# Side-chain replacements in a minibinder against a CarD family regulator

The binder covered a surface of strands, loops and a neighbouring helix on a CarD family transcriptional regulator from Eggerthellaceae. The first strand of this 79-residue minibinder paired with a target strand, and its second helix lay alongside.

Target sequence: MLNFALNDIVLYGSNGVCKVDAIEERDMGTYYILRPVHKSHTKLMVPANNERLLNRIRAIPSEADAKQSIKAALSAEPCWISDANARKERAKEILESGTEYELLMLARSFYLHKQKVLEAGKKATSSDNGILRSAQERVRDEFSVVFGIEPEEVDEFIFAEA

Starting binder: ELDAVIKLYAIDDFVYLELELGENKVLTLALPKDSSDPDDLYAMESESGNSPYAIKFFESLSEDVRKEIRELFKAFIKQ

Folding the sequences together gives this model.
């Protein structure tokens, strides 16, 4: 079980990088309060006595580990899952609990597929566009914190590390 | 007691409360920001997933837990 202190920066599932903002005692239990670092108006309450839900909290990577993930992702060939339901399920798994490498590959695979579809004169599905947006936001939010840069700078930073 | 991650946020004229039991199950309730009685749950709606299951799940909670959920809406609106 991971113990958390106020002001720790953590990864929390599909909500991404969050700050441990408070610990609240309520009639219905004790809660860690997390706020996504780029969506400070959002409040997440994680029950402190539920190990399954607390185990979704993970440490952010070091700069060195993040750079290694970027290099690996940029040198690899992305794989596109043709079955729409299997693709959605895999994307959900990666957004919730994937490694930085997997998250980068997710964003890259959906981006490249979207370019291919547009070049064929077609439109990417609403579902695929949503997944791409979520993956890109997760990459930008997490890596901006890891490298101490603005989210808008992340895409350029990643390509410079290639 | 409540075996869920609670997520509160506001979009436009509504406050949303999501009950996240894990990556595959999200139950959503909503309340207008300008509700004169934030303890009145008739304005609550499920947004993601199974609307009838969200209401049924909420009604299956103890009265004390339901009261606390209403207080969370009230407190969030006031901040």
């Amino acid at each position: 079980m991971l113990n958390f202190a106020l002001n720790d920066i953590v990864l929390y599932g599909s909500n991404g990088v969050c700050k441990v903002d408070a610990i609240e005692e309520r009639d219905m239990g004790t809660y860690y309060i997390l706020r996504p670092v780029h969506k400070s108006h959002t409040k997440l309450m994680v029950p402190a006595n539920n190990e399954r839900l607390l185990n979704r909290i993970r440490a952010i990577p070091s700069e060195a580990d993040a750079k290694q993930s970027i290099k690996a992702a940029l040198s690899a060939e992305p794989c596109w899952i043709s079955d729409a339901n299997a693709r959605k399920e895999r994307a959900k798994e990666i957004l919730e609990s994937g490694t930085e490498y997997e998250l980068l590959m997710l964003a890259r695979s959906f981006y490249l597929h979207k370019q291919k579809v547009l070049e064929a004169g077609k439109k990417a599905t609403s579902s695929d566009n949503g997944i791409l947006r979520s993956a890109q936001e997760r990459v930008r939010d997490e890596f901006s914190v890891v490298f101490g840069i603005e989210p808008e700078e992340v895409d350029e930073f990643i390509f410079a590390e290639a | 007691e409540l075996d869920a991650v609670i997520k509160l946020y506001a979009i436009d004229d509504f406050v949303y409360l999501e009950l996240e039991l894990g990556e595959n199950k999200v139950l959503t309730l909503a309340l207008p920001k300008d509700s004169s009685d934030p303890d009145d749950l008739y304005a609550m709606e499920s947004e993601s997933g199974n609307s009838p299951y969200a209401i049924k799940f909420f009604e299956s909670l103890s009265e004390d837990v339901r009261k606390e959920i209403r207080e969370l809406f009230k407190a969030f609106i006031k901040q």

All structures, and all gains, losses and neutral effects, were computed rather than measured. Each design was built on the reference, meaning the best binder up to that point, and compared with it.

## 1. F76->S and Q79->Y

With F76->S and Q79->Y, the binder was predicted to be a looser partner. F76, on the second helix, had grazed target H41 and K43, while terminal Q79 had grazed target R35. Neither new residue made a lasting contact, and new contacts at binder L2 and I6 apparently did not compensate.

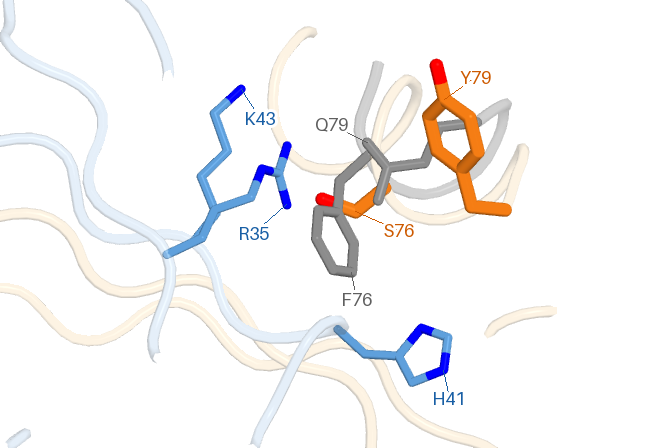
F76->S and Q79->Y near target R35, H41 and K43, with old side chains gray, new ones orange and target residues blue. Dashes in these pictures mark polar contacts in a single prediction; the text follows the consensus of the predictions, so the two can differ.

## 2. L8->R and E23->F

In the L8->R and E23->F variant, predicted recognition was far poorer. L8, on the first strand, had lain against target K43 and hydrogen-bonded to its backbone, whereas loop residue E23 had no stable contact. Arginine beside lysine may have caused repulsion, but the variant could not be placed reliably.

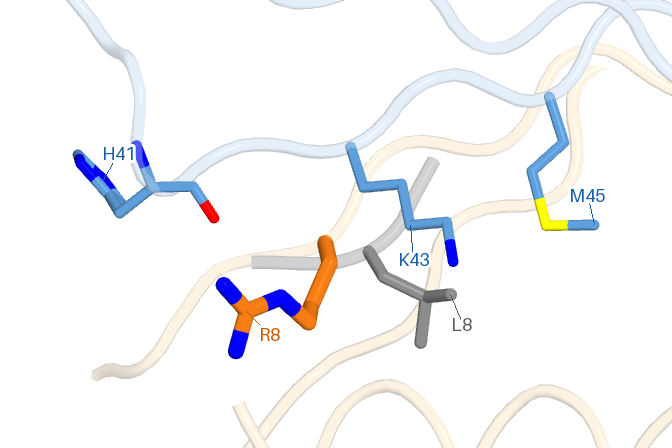
L8->R, overlaid on the earlier design's pose, with target H41, K43 and M45.

## 3. I6->W and E68->R

After I6->W and E68->R, the reference remained by far the better predicted binder. Strand residue I6 had nestled against target Y31 and M45, and helix residue E68 had formed a salt bridge with target R26. No dependable complex emerged, so added bulk and charge reversal both remained possible causes.

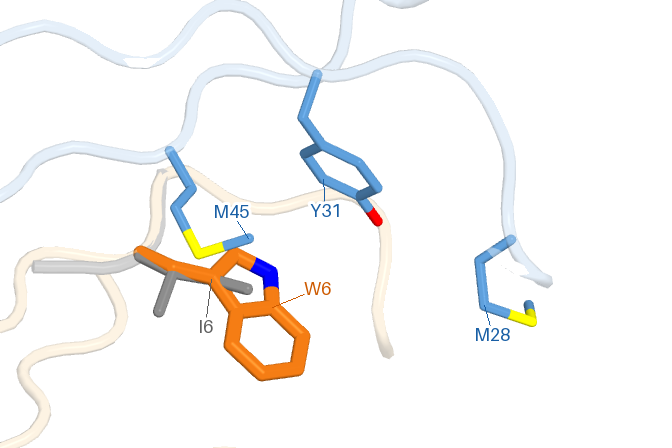
I6->W with target M28, Y31 and M45.

## 4. V5->T

With V5->T, the binder was an essentially unchanged partner in the calculation. V5, on the first strand, had touched target Y12 and L53. Threonine added a hydrogen bond to that tyrosine but lost the leucine contact, perhaps an even trade. It was not kept.

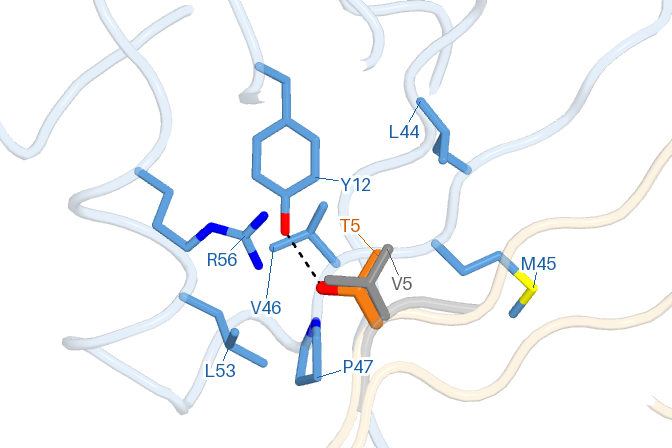
V5->T among target residues including Y12, V46 and L53.

## 5. E68->M and L72->M

In the E68->M and L72->M variant, computed recognition fell sharply. On the second helix, E68 had paired with target R26, and L72 had rested against target R26, M28 and M45. Losing the charge or the branched leucine shape may have mattered, but the modelled arrangement was too uncertain to tell.

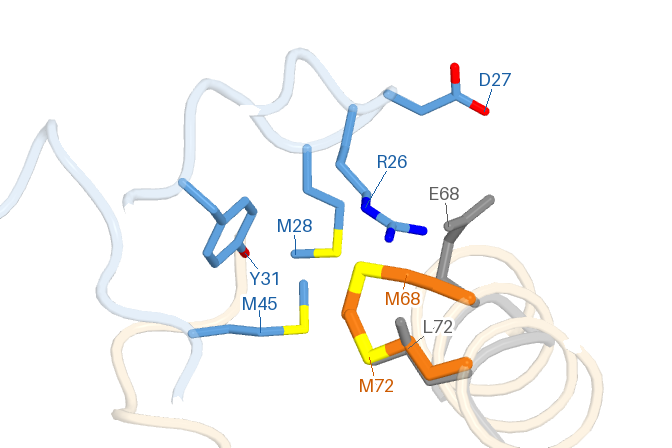
E68->M and L72->M with target R26, D27, M28, Y31 and M45.

## 6. E68->D and Q79->E

With E68->D and Q79->E, the design was predicted to outperform the reference. Binder E68 had bridged to target R26 but sat near the like charge of target D27. The shorter aspartate kept the bridge, avoided that close approach and hydrogen-bonded to the backbone of target D27 and M28. Binder E79 turned a glancing contact with target R35 into a salt bridge, and binder L2 gained contacts with target M28 and Y31.

Either replacement could have driven the gain. Both were carried forward in the new reference.

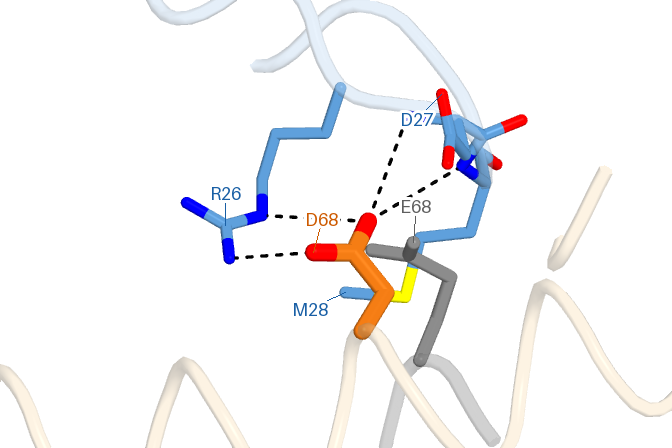
E68->D with target R26, D27 and M28.

## 7. I6->F

Introducing I6->F made the binder a looser predicted partner. Phenylalanine kept the contacts with target M28 and M45, including the strand pairing, but lost target Y31. Binder L2 also let go of target M28, suggesting that the ring fitted this shared patch less well than isoleucine.

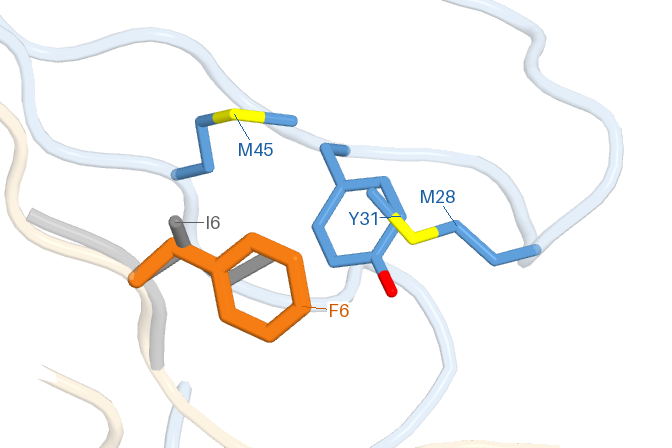
I6->F with target M28, Y31 and M45.

## 8. Y42->R and E59->N

In the Y42->R and E59->N variant, predicted recognition was intact. These binder positions, on the fourth strand and first helix, had no persistent target contact before or after, which probably explained the tolerance. Neither replacement was adopted.

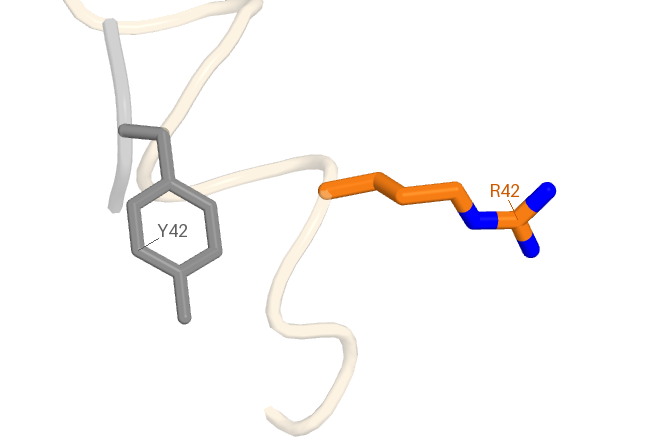
Y42->R, with the old binder overlaid on the new pose and no target residue near enough to draw.

## 9. L8->N

After L8->N, the reference was expected to bind much better than the variant. Asparagine preserved the backbone hydrogen bond to target K43 but lost leucine's packing there, and binder F76 lost contacts along target H41 to K43. Lysine has a long hydrocarbon stem, and covering it with leucine may also have helped seat the binder's helix.

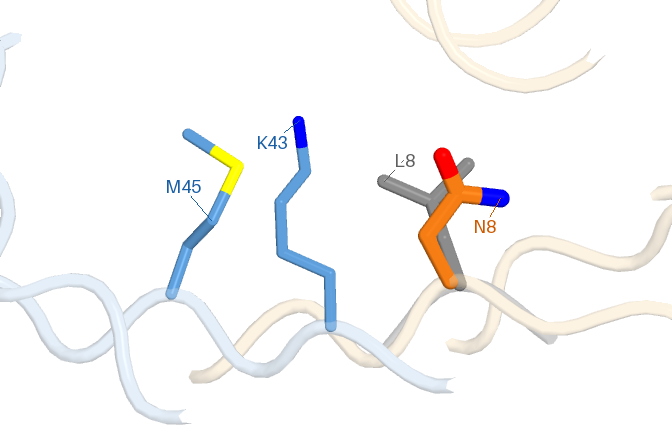
L8->N with target K43 and M45.

## 10. K7->S and F76->H

With K7->S and F76->H, the modelled binder became a far looser partner. Strand residue K7 had hydrogen-bonded to target N15 and lain across target T42 and L44, while F76 covered target H41 to K43 in this reference. Serine's short reach or histidine's polarity may have been responsible, though no trustworthy pose was available to check.

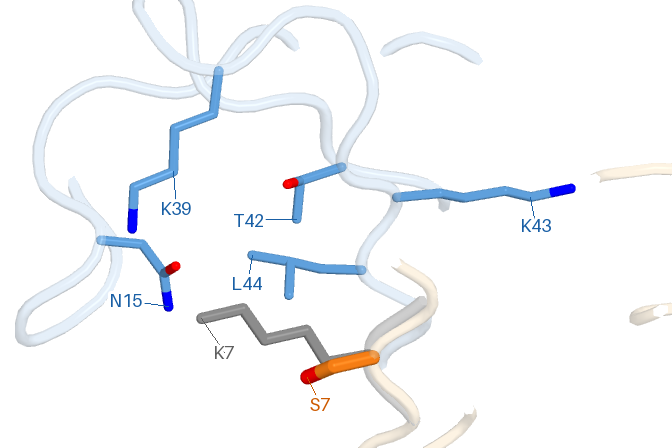
K7->S with target N15, K39, T42, K43 and L44.

## 11. V5->A and L8->A

In the V5->A and L8->A variant, computed recognition was much poorer. Binder A5 still touched target L53, whereas A8 retained only the backbone bond to target K43. Binder I6 also lost target Y31. The resemblance to L8->N pointed toward position 8, although a cost at position 5 could not be excluded.

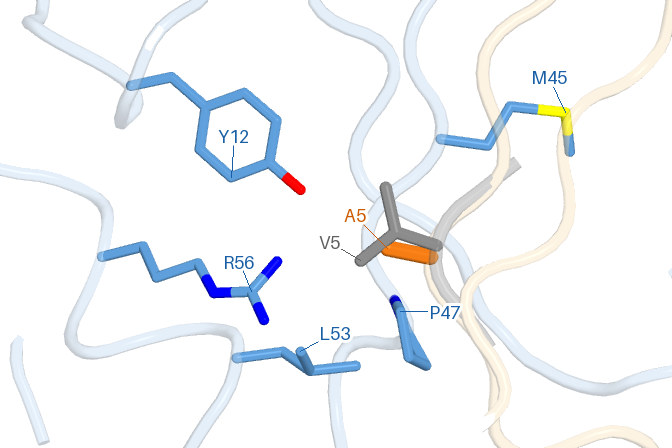
V5->A among target residues including Y12, P47 and L53.

## 12. D68->Y

After D68->Y, the reference remained the better predicted binder. Tyrosine still leaned on target R26 and M28 but lacked aspartate's salt bridge and its hydrogen bonds to the target backbone. Binder L2 and I6 also lost target M28, and gains elsewhere apparently fell short.

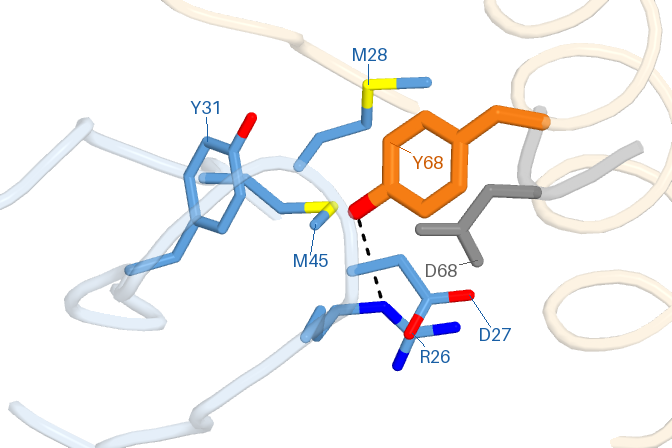
D68->Y with target R26, D27, M28, Y31 and M45.

## 13. V5->L

With V5->L, the binder was predicted to be a tighter partner. In the reference, valine had reached only target L53, while leucine also reached target Y12 and V46. The longer side chain probably filled this hydrophobic patch better, outweighing a lost contact between binder I6 and target M28. This design became the reference.

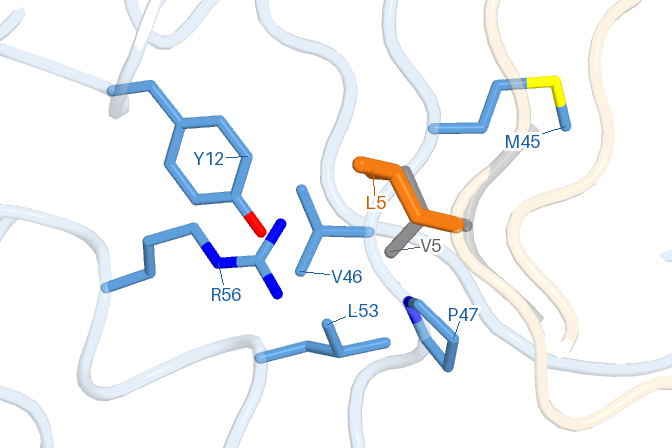
V5->L among target residues including Y12, V46 and L53.

## 14. L2->W

In the L2->W variant, modelled recognition was poorer. Tryptophan, in the binder's opening loop, still touched target M28, but the backbone hydrogen bonds to target M28 and Y31 disappeared. The large ring may have displaced the loop.

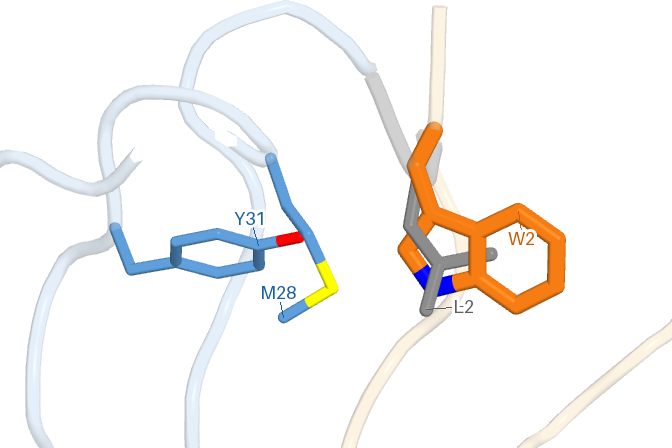
L2->W with target M28 and Y31.

## 15. E1->G and S46->K

With E1->G and S46->K, the design roughly matched the reference in predicted binding. Binder E1 had rested on target M28 and G29, and glycine only brushed the methionine, suggesting that those contacts contributed little. Binder loop position 46 had no stable target contact in either form. The reference was retained.

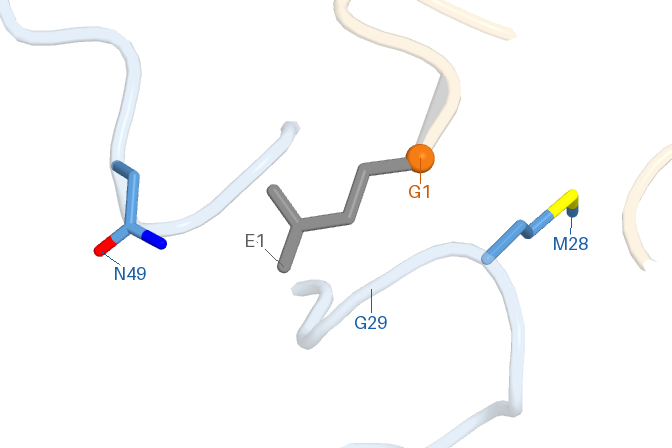
E1->G with target M28, G29 and N49.

## 16. A10->K

Introducing A10->K left the binder a comparable partner in the prediction. Like alanine at this strand position, lysine touched target H41 and shared a backbone hydrogen bond with it, an interaction that needs no particular side chain. The replacement was not kept.

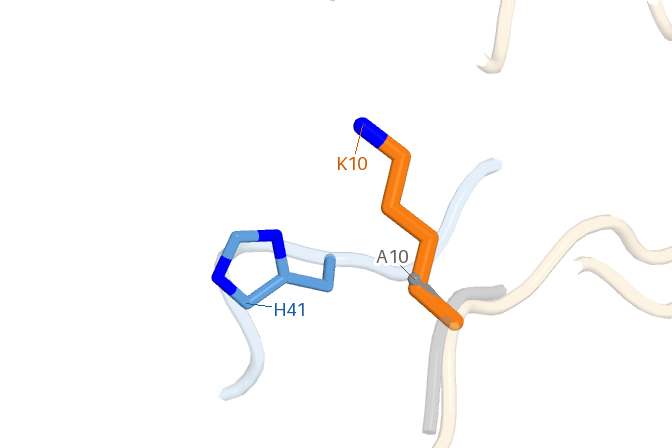
A10->K with target H41.

## What the target favored

The best binder overall was design 13, which carried V5->L, E68->D and Q79->E. It was predicted to bind far better than the start, and its interface was modelled with confidence.

Final binder: ELDALIKLYAIDDFVYLELELGENKVLTLALPKDSSDPDDLYAMESESGNSPYAIKFFESLSEDVRKDIRELFKAFIKE

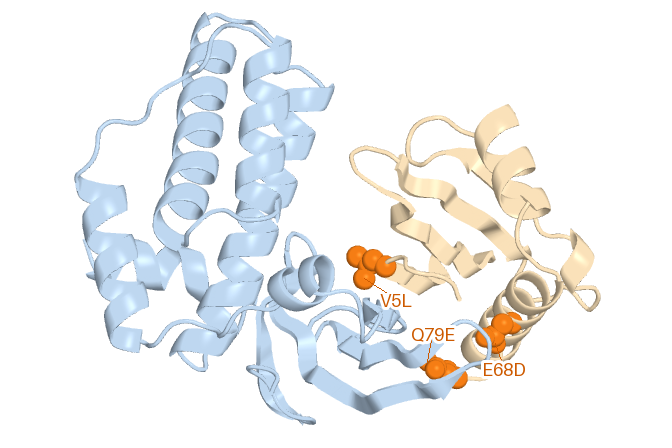
The final complex, with the target pale blue, the binder pale orange and the side chains changed from the start as orange spheres.

The predictions favored a binder strand paired with the target backbone at H41, K43 and M45 and furnished with aliphatic side chains. Leucine did best at binder position 5, against target Y12, V46 and L53. Isoleucine suited position 6, against target Y31 and M45, and leucine suited position 8, along target K43.

They also favored acidic residues facing the target's arginines: binder D68 at target R26 and binder E79 at target R35, although these were introduced only as a pair. Binder K7, L72 and F76 made extensive contacts and appeared worth preserving, but none was replaced alone.

The calculations argued against aromatic replacements at binder positions 2, 6 and 68, and against a polar or, less certainly, very small residue at position 8. The replacements tried at binder positions 1, 10, 42, 46 and 59 were tolerated without a predicted gain.